Biochemist: The target is ribonuclease P protein component 4, with this sequence: MRRNRGKKPEHQIRIAKERILILFDEAAKMVKEDSALANRYVALARKIGMRYNVRLPTNLKRKVCKYCKAFLQPGVTSSVRLKNGCVRVKCFNCNKMIFYPLRQRDK

The starting minibinder is: SYQEEFIVKLDRFEELLSKMEAGQISQEKIDESIRLALEMNRISNYVEESLVKRLYDYGGRFFDFGQDNGSQQIAYKFTEALLDQ

In silico complex, binder last:
């Protein structure tokens, strides 16, 4: 029976976090020219996160459609509006809408 | 009081937005408007809902300017700052 299965050294976690950030930056640079490639960069970033048990920071999680996993760039692959105390994000890949409340009642 | 603090900040926020809508756009005005919005949003649970509605309605007006070069960038920066709070 193998020992150390699933253990992730701290330096590997740090490297994984850095690579995730780089991939999101590259997706942003590419999305106007090739949105499918931008989506593949984000898919790789998500796989790295799963491999090393690294959760995406909330600001990066919002850049991925929770329904179809497409990379969301406002004005390119998504639209953003303020409606009724929410930020409404519409994904152009799957046409679904995501609502983020701006106020946390009672936290 | 939080309501008095909110009203003062809202008046200044609306003034800054009106100036930027009129073409008086500067990084200082953008930064101050975002700071005011964050401060107001932080205390928004303690003030009248009509005041909170004014904050969000004014902030949303940036998207109503269409494809204006400065206003669109401000609108995205504004919404990201609010969501990160």
């Amino acid at each position: 029976m193998r020992r150390n299965r699933g253990k992730k050294p701290e330096h590997q976690i740090r490297i994984a976090k850095e690579r995730i950030l780089i991939l999101f930056d590259e997706a942003a640079k590419m999305v106007k020219e090739d949105s499918a490639l931008a989506n593949r960069y984000v898919a790789l970033a998500r796989k790295i996160g799963m491999r090393y048990n690294v959760r995406l920071p909330t600001n990066l999680k919002r850049k991925v459609c929770k329904y179809c996993k497409a990379f969301l760039q406002p004005g390119v692959t998504s639209s953003v509006r303020l409606k009724n105390g929410c930020v409404r994000v519409k994904c152009f890949n799957c046409n679904k809408m995501i609502f983020y409340p701006l106020r946390q009642r009672d936290k | 009081s939080y309501q008095e603090e909110f009203i003062v900040k809202l008046d200044r926020f609306e003034e800054l937005l009106s100036k930027m809508e009129a073409g008086q756009i500067s990084q200082e005005k953008i930064d101050e408007s975002i700071r005011l919005a964050l401060e107001m949003n932080r205390i928004s649970n303690y003030v009248e809902e009509s005041l909170v509605k004014r904050l969000y309605d004014y902030g949303g007006r940036f998207f109503d300017f269409g494809q204006d070069n400065g206003s669109q960038q401000i609108a995205y920066k504004f919404t990201e700052a609010l969501l990160d709070q």

Structural biologist: None of these binders has been made or tested, so every structure and outcome is a prediction.

Biochemist: What does the first round's mutation, Val52Ile in binder helix 3, do?

Structural biologist: It ranks worse than the starting design, our template. Val52 rests against target Arg103, but the isoleucine variant cannot be placed reliably, so the cause is unclear.

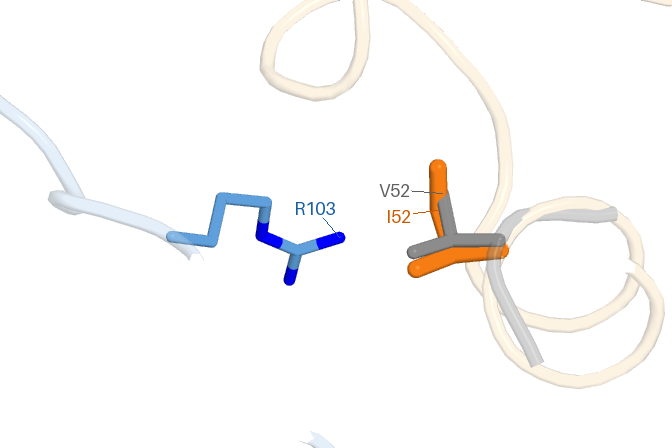
Val52Ile laid onto the template's pose by target Arg103, with the old side chain gray, the new one orange and target residues blue. Throughout, dashed lines are the polar contacts of just the one model drawn; the text follows the consensus of the predictions, so the two can differ.

Biochemist: And Ser44Gln, in a binder loop?

Structural biologist: That is expected to hurt. The small serine also lies against target Arg103. Glutamine might crowd it, but the variant's pose is too uncertain to tell.

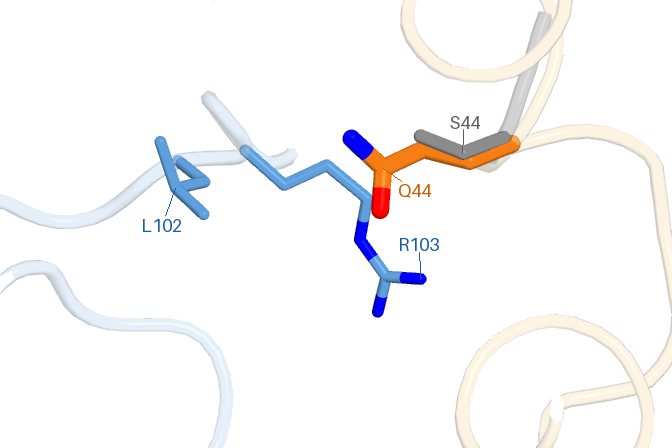
Ser44Gln laid onto the template's pose, with target Leu102 and Arg103.

Biochemist: How does Phe78Met in helix 4 fare?

Structural biologist: It scores below the template. The ring meets target Leu82, and flexible methionine may be a poor substitute, though no dependable pose emerges.

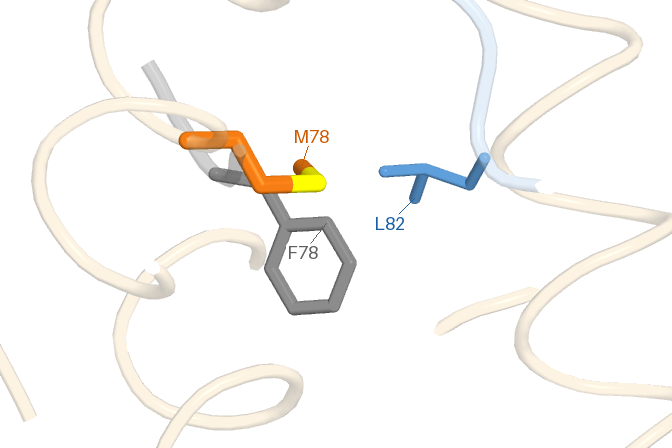
Phe78Met beside target Leu82.

Biochemist: What about Gly60Leu in helix 3?

Structural biologist: The modelled interaction gets weaker. Glycine only grazes target Leu82. There may be no room for leucine, but again the placement is uncertain.

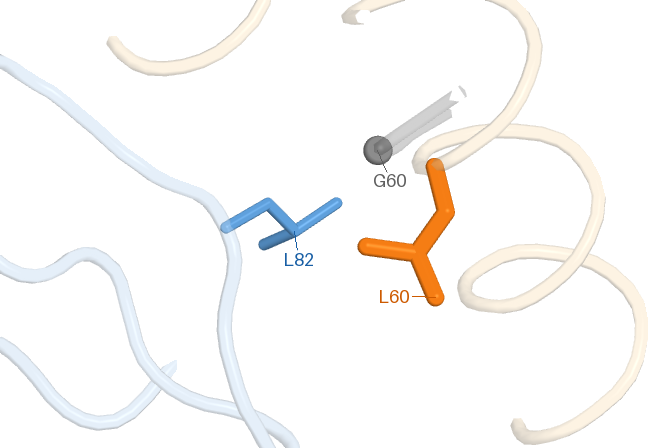
Gly60Leu near target Leu82.

Biochemist: What happens with Glu49Arg, a charge reversal in helix 3?

Structural biologist: It ranks about the same, so the template stays. Glutamate forms salt bridges with target Arg103 and Arg105, whereas arginine finds no lasting partner. The pose shifts, and binder Asn41 and Asn45 lose their hydrogen bonds to the target loop from Leu102 to Gln104. The contacts don't explain why this costs so little.

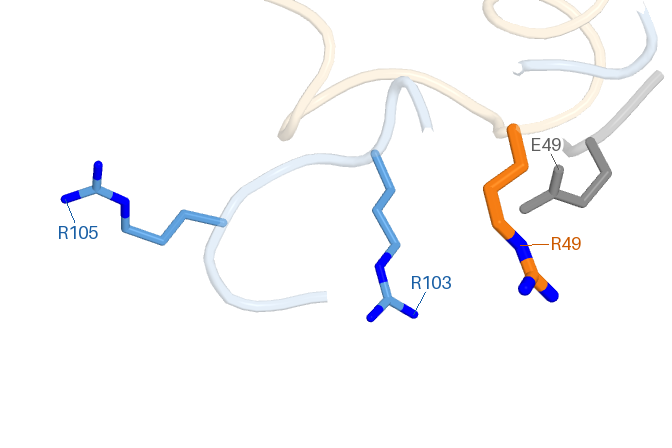
Glu49Arg with target Arg103 and Arg105.

Biochemist: And Thr79Val in helix 4?

Structural biologist: The modelled interaction gets much stronger, and this becomes the template. Both side chains nestle against target Leu82 and Val87. Valine keeps threonine's shape but replaces a hydroxyl with a methyl, probably avoiding the cost of burying a polar group among hydrophobic ones.

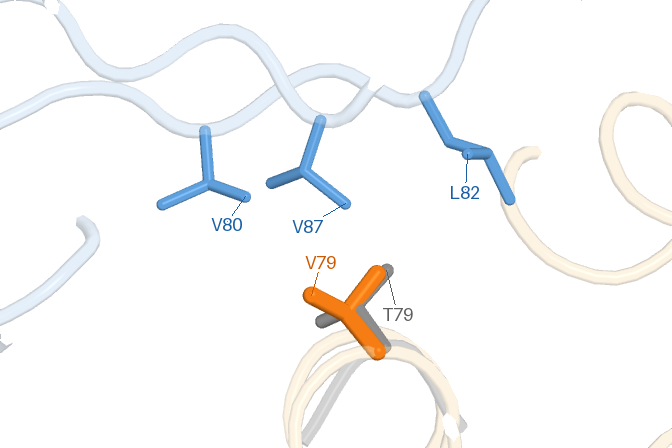
Thr79Val with target Val80, Leu82 and Val87.

Biochemist: How about Tyr76Phe, in the same helix?

Structural biologist: It scores far below the template and is dropped. Either ring lies against target Pro74 and Val80, so the contacts don't show why losing the hydroxyl matters here.

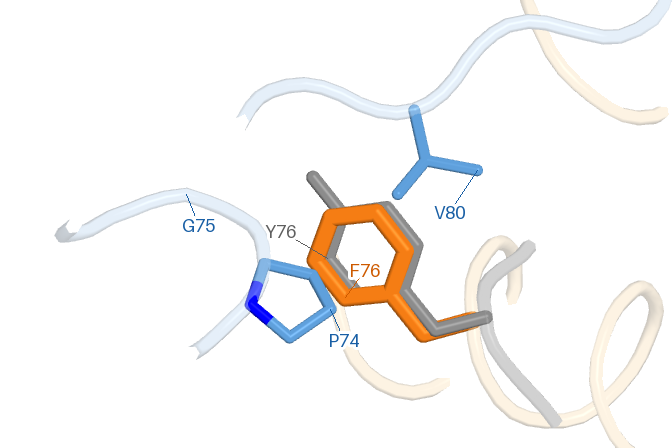
Tyr76Phe with target Pro74, Gly75 and Val80.

Biochemist: Where does Gln67Met in helix 3 land?

Structural biologist: It ranks better and is carried forward. Glutamine skims target Val80 and Arg81, and methionine skims only Arg81. A less polar side chain may suit this edge of the interface, but no new contact accounts for the gain.

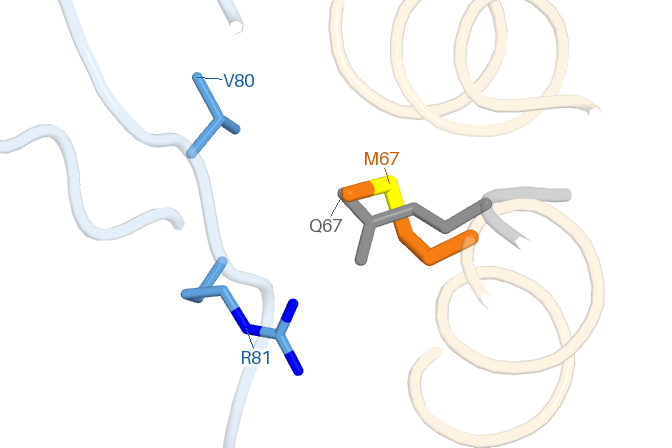
Gln67Met near target Val80 and Arg81.

Biochemist: What does Glu80Arg in helix 4 do?

Structural biologist: It is expected to hurt badly. Glutamate lightly touches target Arg62 and Lys63. Arginine brings a positive charge close to Lys63, so repulsion is the likely problem. Binder Tyr76 also loses contact with target Val80.

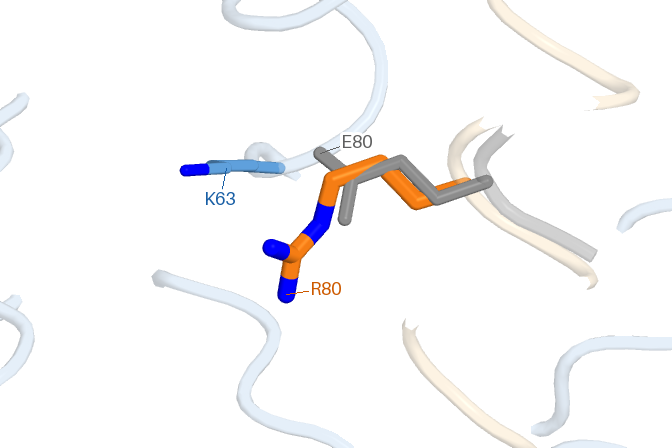
Glu80Arg beside target Lys63.

Biochemist: And the binder's Leu82Ile, also in helix 4?

Structural biologist: That ranks worse. Both isomers reach target Leu102, but neighbouring binder Leu83 loses that residue while gaining a backbone hydrogen bond to target Arg62. Branching nearer the backbone may disturb the hydrophobic fit.

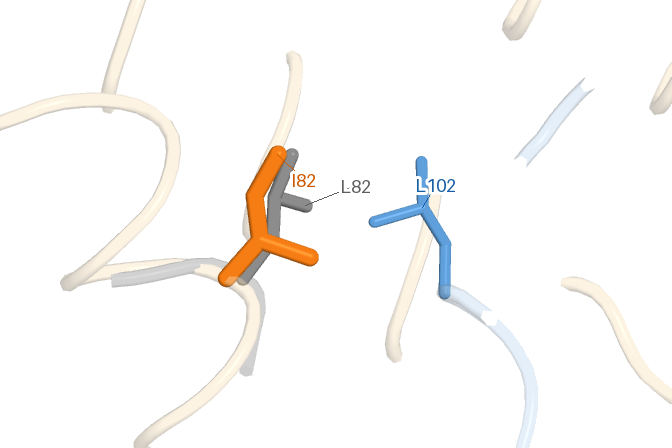
Binder Leu82Ile against target Leu102.

Biochemist: What comes of Gly60Ala?

Structural biologist: It scores level with the template and isn't kept. Like glycine, alanine just brushes target Leu82. Given the leucine result, this spot seems to tolerate only small residues.

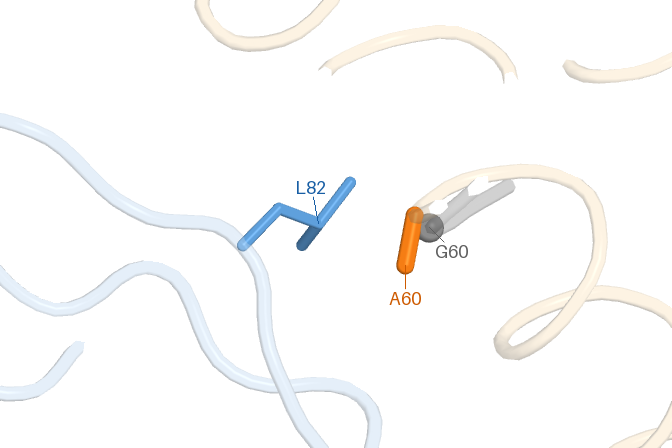
Gly60Ala near target Leu82.

Biochemist: And Glu49Trp?

Structural biologist: The modelled interaction gets much weaker. Tryptophan leans on target Arg103, but the salt bridges go, along with the hydrogen bonds from binder Asn41 and Asn45. Arginine lost those too without a clear penalty, so the bulky ring may be the trouble.

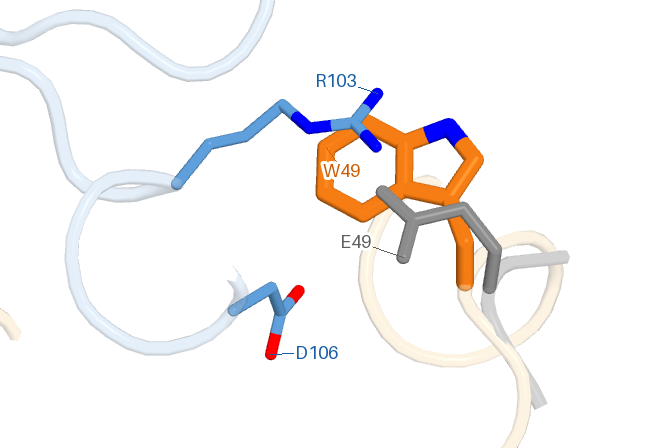
Glu49Trp with target Arg103 and Asp106, the old binder laid onto the new pose.

Biochemist: How does Gly59Met in helix 3 fare?

Structural biologist: It is expected to help, and joins the template. Glycine hardly reaches target Leu82, while methionine extends to target Leu102, plausibly filling a hydrophobic gap. Binder Tyr56 and Leu83 give up Leu102, and Tyr56 picks up target Asn84. Binder Asn45 now rests against target Arg103 without hydrogen bonding to it.

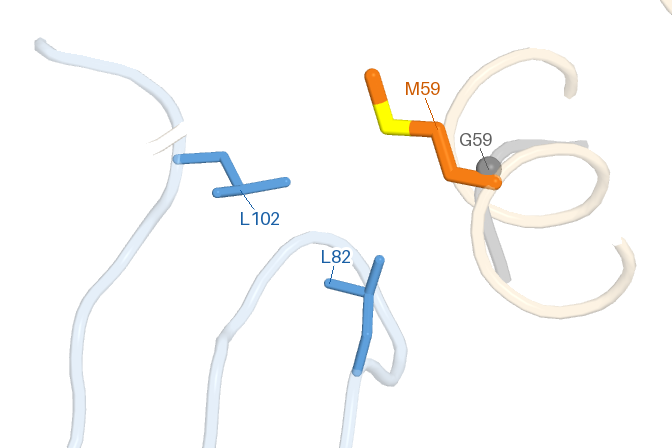
Gly59Met with target Leu82 and Leu102.

Biochemist: What does Tyr76Phe do on this template?

Structural biologist: It ranks about the same, and tyrosine stays. Phenylalanine keeps target Pro74 and Val80 and adds Gly75. The earlier large penalty came before Met67 and Met59 were present, so the hydroxyl's value seems to depend on the rest of the binder.

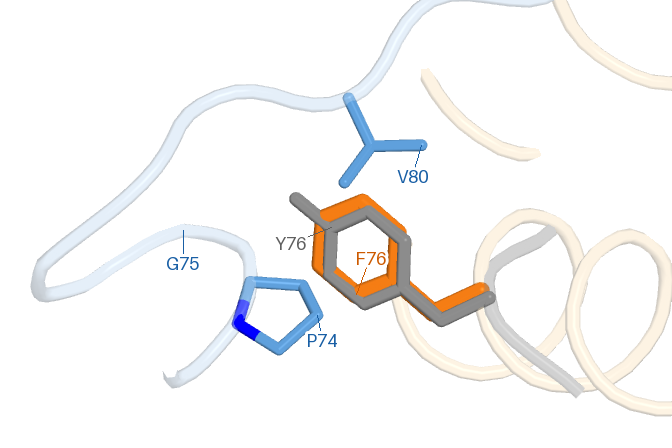
Tyr76Phe on the updated template, with target Pro74, Gly75 and Val80.

Biochemist: And Leu83Asn in helix 4?

Structural biologist: It scores far below the template. Leucine fits against target Arg62, Val87 and Tyr100, whereas asparagine keeps only Arg62, adding a hydrogen bond to it. Binder Asp84 gains a hydrogen bond to target Asn59, and binder Tyr56 trades target Asn84 for Leu102. Binder Tyr76 and Val79 lose target Val80 and Leu82, respectively. The new polar bonds apparently cannot repay the lost hydrophobic packing.

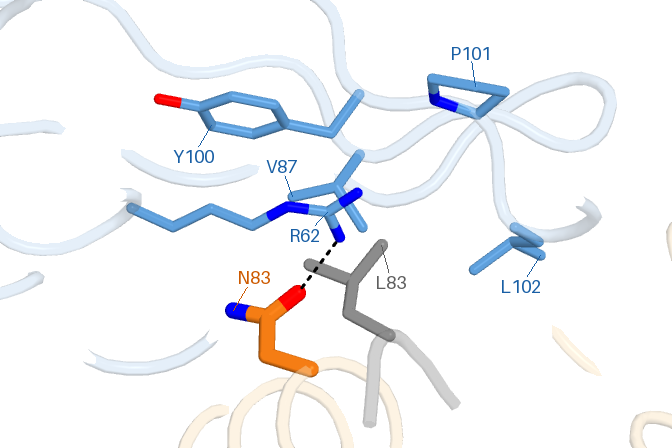
Leu83Asn with target Arg62, Val87, Tyr100, Pro101 and Leu102.

Biochemist: What about Met59Phe?

Structural biologist: The modelled interaction is essentially unchanged, so methionine stays. Phenylalanine also meets target Leu102, while binder Asn45, Tyr56 and Leu83 return to the contacts they had with glycine here. Either large hydrophobic side chain seems to serve.

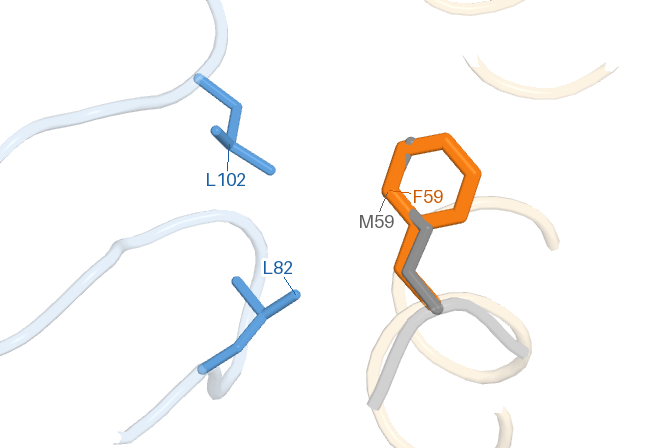
Met59Phe with target Leu82 and Leu102.

Biochemist: Which design is best overall?

Structural biologist: The one combining Thr79Val, Gln67Met and Gly59Met. It ranks far better than the start, and its interface is predicted with confidence.

Its sequence is: SYQEEFIVKLDRFEELLSKMEAGQISQEKIDESIRLALEMNRISNYVEESLVKRLYDYMGRFFDFGMDNGSQQIAYKFVEALLDQ

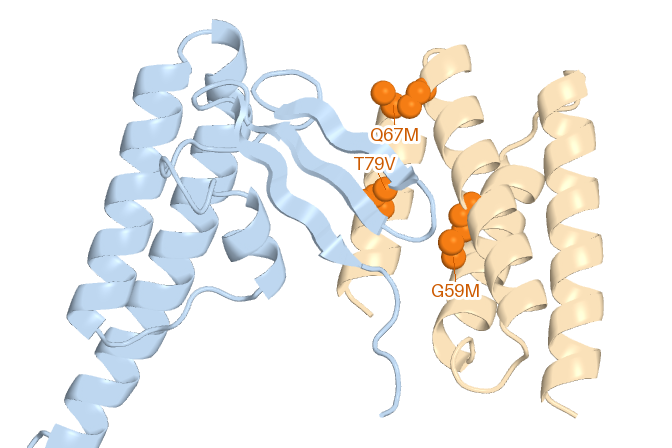
The final complex, with the target pale blue, the binder pale orange and side chains that differ from the start as orange spheres.

Biochemist: So what does this target want from a binder?

Structural biologist: The predictions favor hydrophobic cover over target Val80, Leu82, Val87, Tyr100 and Leu102. On the binder, that means valine at 79, leucine at 82 and 83, methionine or phenylalanine at 59, and aromatic rings at 76 and 78. Binder Tyr56 and Phe63 add packing but were never varied. Tyrosine is the safer ring at 76, and methionine is preferred to glutamine at 67.

Around that patch, the target is positively charged. Binder Glu49 pairs with target Arg103 and Arg105, though arginine at 49 ranked similarly, and binder Asp84 pairs with target Arg62. Binder Asn41 and Asn45 hydrogen bond to the target backbone at Leu102 and Gln104.

The predictions disfavor a positive charge at binder position 80, polar residues at 79 or 83, isoleucine at 82 and tryptophan at 49. With less structural certainty, they also favor keeping Ser44, Val52 and a small residue at 60.